# Designing a minibinder for a Rhizoctonia solani AG-3 fungal Zn(2)-Cys(6) binuclear cluster domain protein

Target sequence: MYFTFLTVDIVPGYVRLRKALPSFLHLVGADSTLYSEHPNGNLFVSLPRTLGVPRNELKRFLMYDTATALVLGIPPLVEYGYDGECHPASHGLEWIHGTPLTLVQAIAQVNSWRAGSRVPLNDWRVLEGRVLAWEPGPIVPDDENPGTGDVARLAVQESWRHAVLIYIYMGMWSFIS

Starting binder: MDEEERKLLRQALRRGPISKLKEYEDYIEEYIADYDEDDDDDDDYFIWALMLLSIIRKFIKAL

In silico complex, binder last:
Amino acid sequence: MYFTFLTVDIVPGYVRLRKALPSFLHLVGADSTLYSEHPNGNLFVSLPRTLGVPRNELKRFLMYDTATALVLGIPPLVEYGYDGECHPASHGLEWIHGTPLTLVQAIAQVNSWRAGSRVPLNDWRVLEGRVLAWEPGPIVPDDENPGTGDVARLAVQESWRHAVLIYIYMGMWSFIS
Amino acid sequence: MDEEERKLLRQALRRGPISKLKEYEDYIEEYIADYDEDDDDDDDYFIWALMLLSIIRKFIKAL
Repeated sequence: MYFTFLTVDIVPGYVRLRKALPSFLHLVGADSTLYSEHPNGNLFVSLPRTLGVPRNELKRFLMYDTATALVLGIPPLVEYGYDGECHPASHGLEWIHGTPLTLVQAIAQVNSWRAGSRVPLNDWRVLEGRVLAWEPGPIVPDDENPGTGDVARLAVQESWRHAVLIYIYMGMWSFIS
Repeated sequence: MDEEERKLLRQALRRGPISKLKEYEDYIEEYIADYDEDDDDDDDYFIWALMLLSIIRKFIKAL
């Protein structure tokens, strides 16, 4: 479903995201390494482990749930946990647009902080350091095209870095409602 | 947080990160306008760029 996340209106995309939630949970629930249980019986989904599975539909849901929560200022649909390692052999992590893993984890932790989540969260200075050190994957070589495309891709990558830094600072200083 | 702290934070964000986002907004809009829908490998990147533009506009409006 393409979009329909129109450039300035993501409310219809949120409705579709909510409709995808049962399928997401079914796929995660099929693999007990991807979720854990709070002592009170509520479940949370491991964000790094789930991003490490070679299933693009899981990655897309995580990215959209995380970014939509930022844009709308609402809790994410899923409660995430951040303990664990993203598996290095996951193929989605080596492609250029897979490099947002660092950014997705940072945004998701700020979302969890704003939502009052009790899962362990990294200190904001750790998140800041990771975002500042984030190296986007190599831009696909354009063998002879002098690219407005290359400049635009760099602009997208650096804009994500700055947007995530803004979110960290505002979220951790209690400015974002 | 008191009002003076909020004012200082807004000023710092306007001078630094917000100024960077305003600088890049036109390039992101151009990327989105030029996107070739037939390229399967770029679909996620395109959708991610659309979400980025929404975030940029939200932050610019808020600050």

The structures and the effects of each mutation on binding are inferred from computer predictions, not measured.

## Helix 2 and the target's L70 and V71

Q: Trial 1 takes the starting binder as the working design. Its M51 contacts target Y64, A67 and T68, F59 contacts target L70, A163, I166 and Y167, and R57 has no steady partner. What happens to binding with M51A/R57H/F59V?

A: Predicted binding gets weaker, and the mutations are dropped. No reliable pose emerges. Shrinking two hydrophobic side chains may leave gaps, but no single mutation can be blamed.

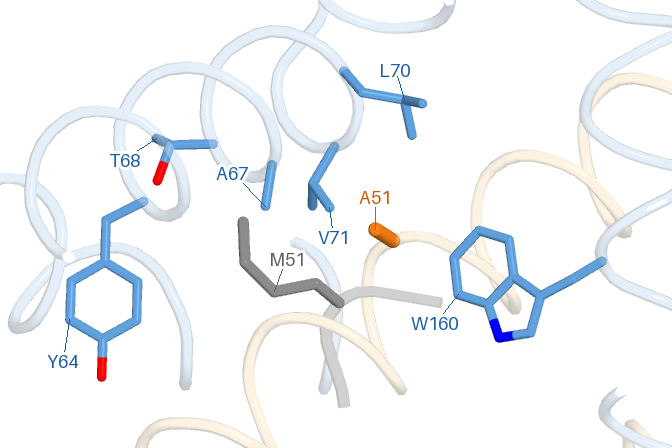
M51A near target Y64, A67 and T68, with the old side chain gray, the new one orange and target residues blue. In every panel, a dashed line is a polar contact in that particular model; only those that persist from model to model count as bonds in the text.

Q: Trial 2 changes I55, which rests on target L70, V71 and W160. I55V: keep or toss?

A: Keep; predicted binding improves. V55 retains L70 and W160, and the binder's W48 backbone gains a hydrogen bond to target W160. Although a few contacts disappear, the smaller side chain may let the helix settle better.

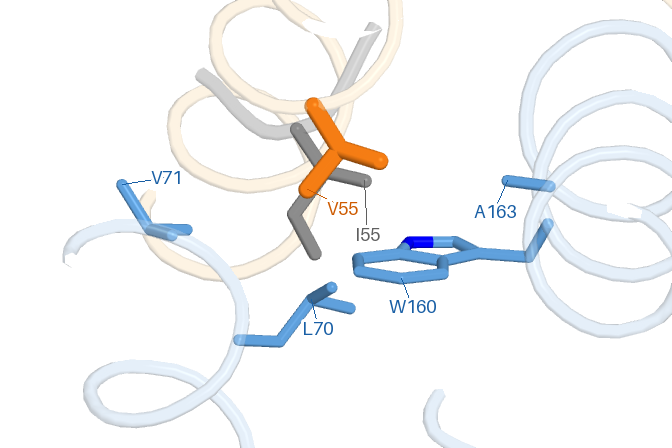
I55V beside target L70, V71 and W160.

## Contacts along both helices

Q: Y24 contacts target A155 and E158, D44 bonds with target R60 and Y64, and L52 lies against target V156, S159 and W160. In trial 3, would Y24L/D44F/L52F lose grip?

A: Yes, its predicted grip loosens greatly, so it is discarded. There is no dependable pose. Losing D44's salt bridge and crowding position 52 are both plausible causes.

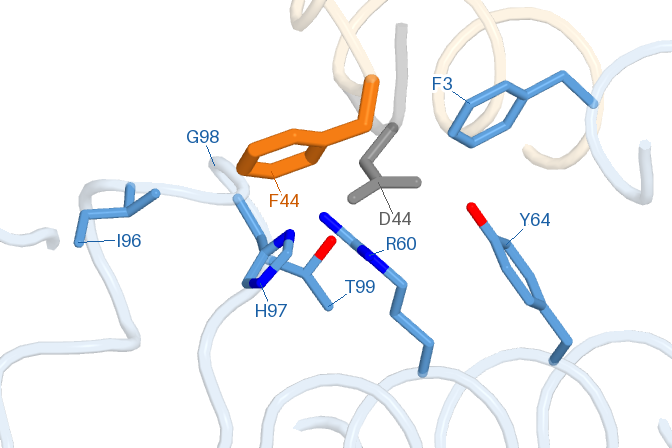
D44F near target R60, Y64 and H97, with the variant laid onto the earlier pose.

Q: R6 grazes target S174 and F175, while P17 touches target I166. For trial 4, say whether R6Y/P17M hurts or helps.

A: It hurts predicted binding and is dropped. Y6 finds no steady partner, and M17 keeps I166. The binder's M1 and L9 leave target W173 while Y24 gains target H162, suggesting that helix 1 shifts.

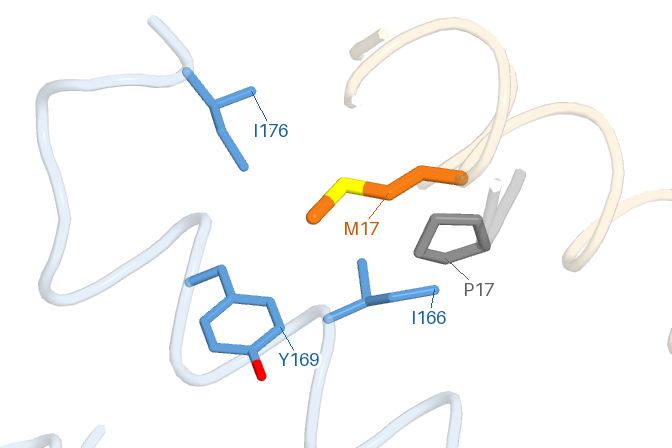
P17M near target I166 and Y169, with the old binder laid onto the new pose.

Q: D44 pairs with target R60 and Y64, and V55 touches target L70 and W160. Does D44A/V55Y, trial 5, impair binding?

A: Yes, binding is predicted to suffer, and neither mutation stays. A44 touches only target H97, while Y55 trades W160 for A163. The lost salt bridge, the bulky ring or both may be responsible.

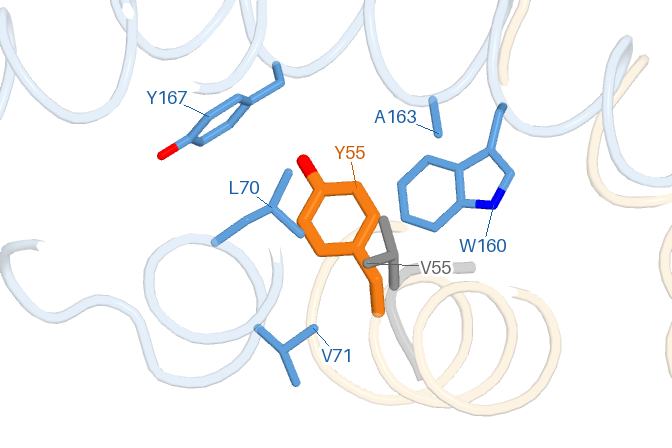
V55Y among target L70, W160 and A163.

## Near the binder's termini

Q: F59 lies against target A163, I166 and Y167. Is F59Q, trial 6, deleterious?

A: No, it is predicted to be advantageous and joins the working design. Q59 still contacts A163 and I166, and adds a hydrogen bond to the A163 backbone. Its amide probably supplies a polar anchor that phenylalanine cannot.

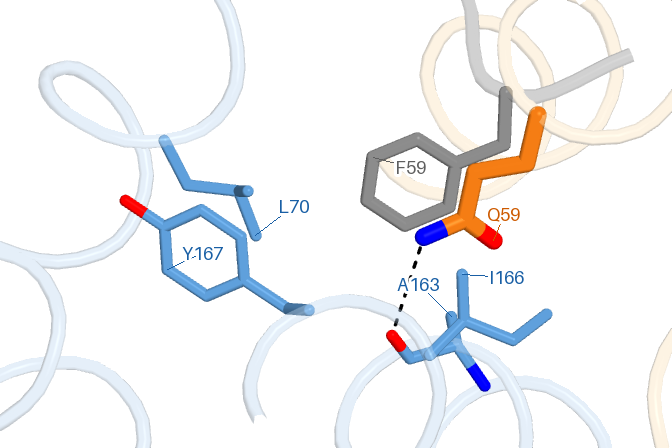
F59Q beside target A163, I166 and Y167.

Q: The binder's M1 touches target W173. What happens if trial 7 goes with M1L?

A: Predicted binding is roughly unchanged, so M1 stays. Leucine makes the same contact, suggesting that either hydrophobic side chain serves.

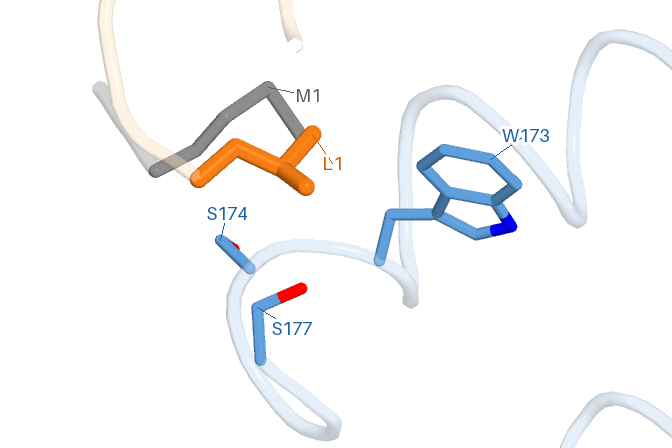
M1L beside target W173.

## Around the target's 150s and 160s

Q: Trial 8 alters L13, on target Y169 and M170; M51, on target Y64 and V71; and L52, on target V156, S159 and W160. L13N/M51Y/L52R: keep or toss?

A: Toss; predicted binding worsens sharply, with no trustworthy pose. Arginine's charge in a largely nonpolar site is a likely problem, though this trial cannot isolate it.

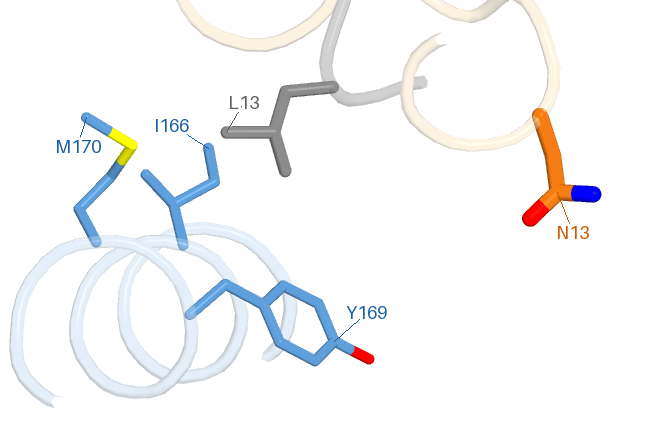
L13N near target Y169 and M170, with the variant laid onto the earlier pose.

Q: D42, in the binder's loop, only brushes target R153. Would trial 9's D42N variant lose grip?

A: No, its predicted grip stays about the same, and D42 remains. N42 hydrogen-bonds to R153, but an exposed bond competing with water may add little.

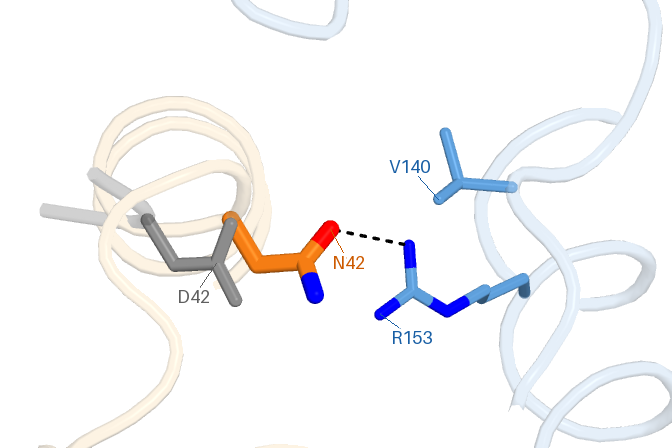
D42N near target V140 and R153.

Q: L52 nestles against target V156, S159 and W160. Does L52E alone hurt or help in trial 10?

A: It badly hurts predicted binding and is rejected. No reliable pose remains. Glutamate would have to shed water without a positive partner among these residues, so the site probably needs a nonpolar side chain.

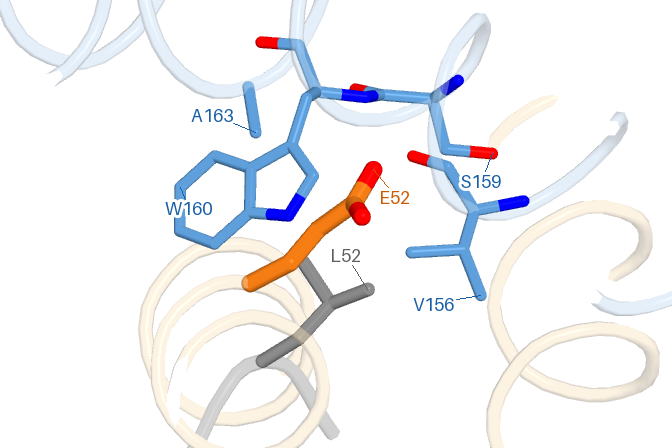
L52E among target V156, S159 and W160.

Q: Y24 rests on target A155 and E158, and Q59 bonds to the target's A163 backbone and touches I166. Does Y24D/Q59E impair binding in trial 11?

A: Yes, severely in the prediction, so both are discarded. The pose is uncertain. D24 could repel E158, and E59 cannot donate the hydrogen bond that glutamine can; either might explain the loss.

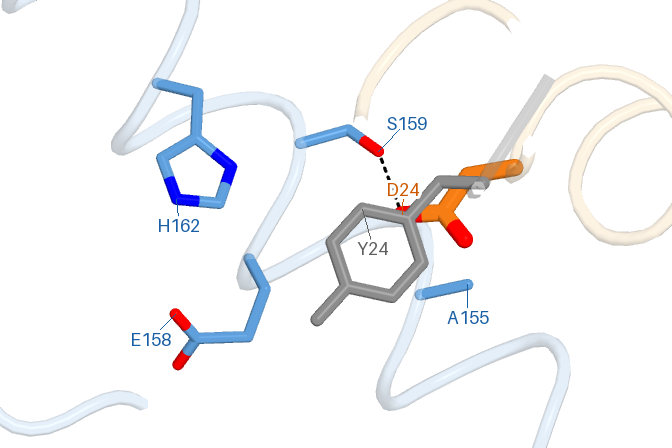
Y24D near target A155, E158 and H162.

## The binding face of helix 1

Q: P17 now contacts target H162 and I166. Is trial 12's P17L deleterious?

A: Yes, it is predicted to be strongly deleterious, and P17 stays. L17 has no steady partner, and the binder's L9 and L13 lose target W173, Y169 and M170. Leucine's branched shape may fit poorly and displace this stretch.

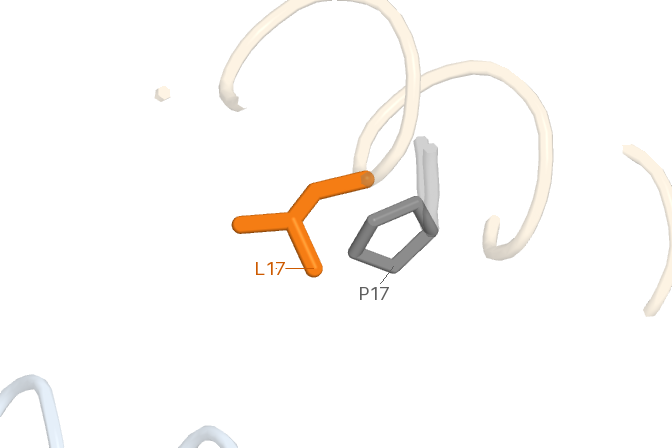
P17L, with the old binder laid onto the new pose and no target residue close enough to draw.

Q: Y31 touches target A152. What happens with Y31F in trial 13?

A: Very little; predicted binding is about level, so Y31 is retained. F31 also reaches target R153 and V156 without evident benefit. The hydroxyl appears dispensable.

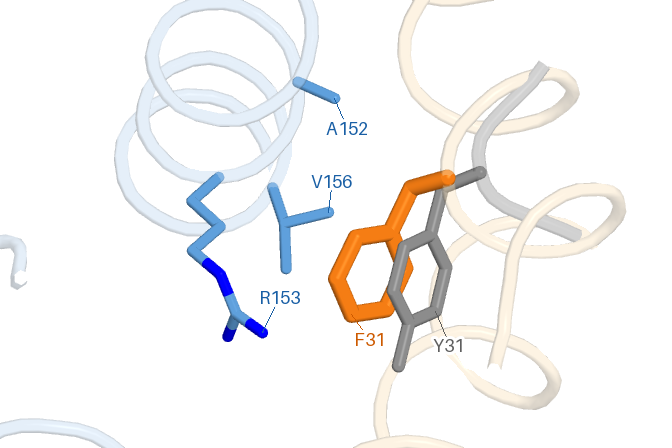
Y31F beside target A152, R153 and V156.

## Position 51 and the target's Y64

Q: M51 contacts target Y64 and V71, next to L52 on target V156, S159 and W160. Trial 14 is M51G/L52K: keep or toss?

A: Toss; predicted binding falls steeply, and no convincing pose forms. Lysine puts another charge at position 52, while glycine removes packing and may destabilize the helix. Their effects cannot be separated.

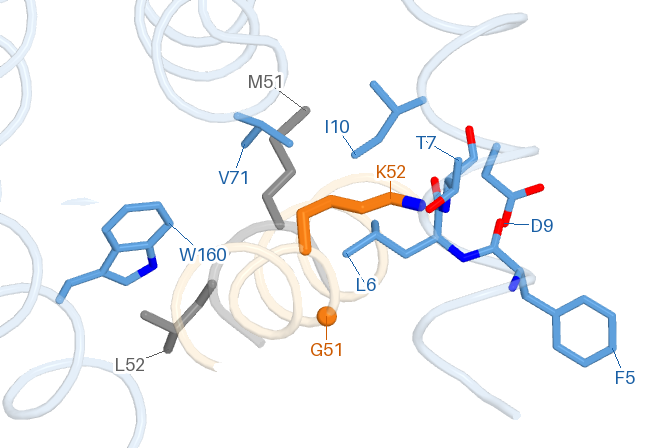
M51G/L52K near target I10, V71 and W160, with the variant laid onto the earlier pose.

Q: R14 has no steady partner, and M51 touches target Y64 and V71. In trial 15, would R14I/M51Y lose grip?

A: No, its predicted grip tightens, and both mutations are carried forward. I14 meets target Y169 and M170, while Y51 spans target I10, Y64, A67 and V71. Both plausibly cover more hydrophobic surface, though neither earns sole credit. M51Y is therefore unlikely to explain trial 8 by itself.

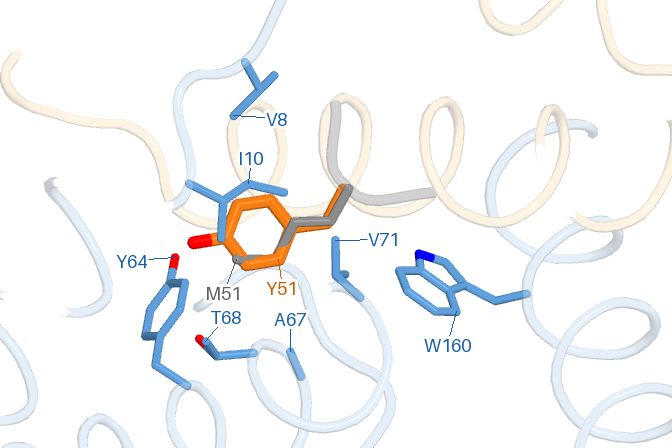
M51Y among target I10, Y64, A67 and V71.

## Around the target's H162 and Y64

Q: P17 touches target H162 and I166, and Y27 touches target V151 and A155. W48 contacts target M63, Y64, A67, T99 and W160, hydrogen-bonding to Y64 and T99. Does P17H/Y27K/W48L hurt or help in trial 16?

A: It helps predicted binding, and all three enter the working design. H17 hydrogen-bonds to target H162 and contacts L165, I166 and Y169. K27 keeps the same partners, while L48 retains only Y64 and T99. Histidine may supply a polar fit that methionine and leucine lack at position 17, but its contribution is not isolated.

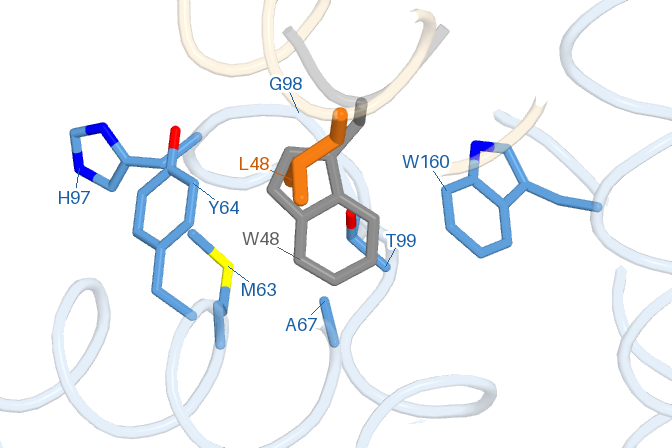
W48L near target Y64, T99 and W160.

Q: I28 touches target V156, D44 bonds with target R60 and Y64, and R57 skims target Y2 and L6. Does I28Q/D44Q/R57M impair binding in trial 17?

A: Yes, predicted binding is greatly impaired, and the mutations are dropped. No credible pose results. Losing the salt bridge is again a suspect, as is placing polar glutamine against V156.

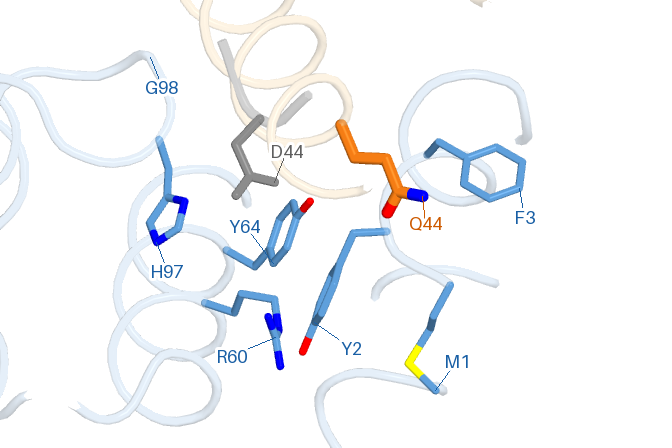
D44Q near target R60, Y64 and H97.

## What this target wants from a binder

The best design comes from trial 16. It carries R14I/P17H/Y27K/W48L/M51Y/I55V/F59Q and is predicted to bind far better than the start, with a confidently modelled interface.

Final binder: MDEEERKLLRQALIRGHISKLKEYEDKIEEYIADYDEDDDDDDDYFILALYLLSVIRKQIKAL

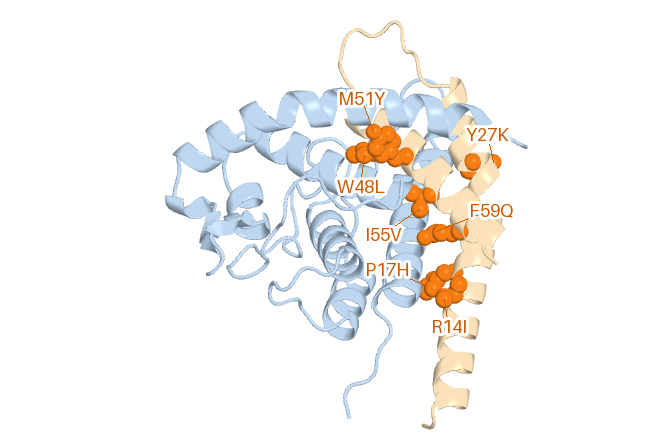
The final complex, with the target pale blue, the binder pale orange and side chains that differ from the start as orange spheres.

On helix 2, the predictions favor leucine at 52 against target V156 and W160, a compact valine at 55 against target L70 and V71, and glutamine at 59 bonding to the target's A163 backbone. They also favor keeping D44 opposite target R60, although it is only ever changed alongside other positions.

Combined mutations support hydrophobic I14 on target Y169 and M170, hydrogen-bonding H17 at target H162, and aromatic Y51 beside target Y64 and V71. Positions 27 and 48 accept lysine and leucine in this setting, while the conservative swaps at 1, 31 and 42 make little predicted difference.

The clearest things to avoid are charge at 52 and leucine at 17. With less certainty, the predictions also disfavor very small residues at 51, a bulky ring at 55, acids at 24 or 59, and loss of the acid at 44.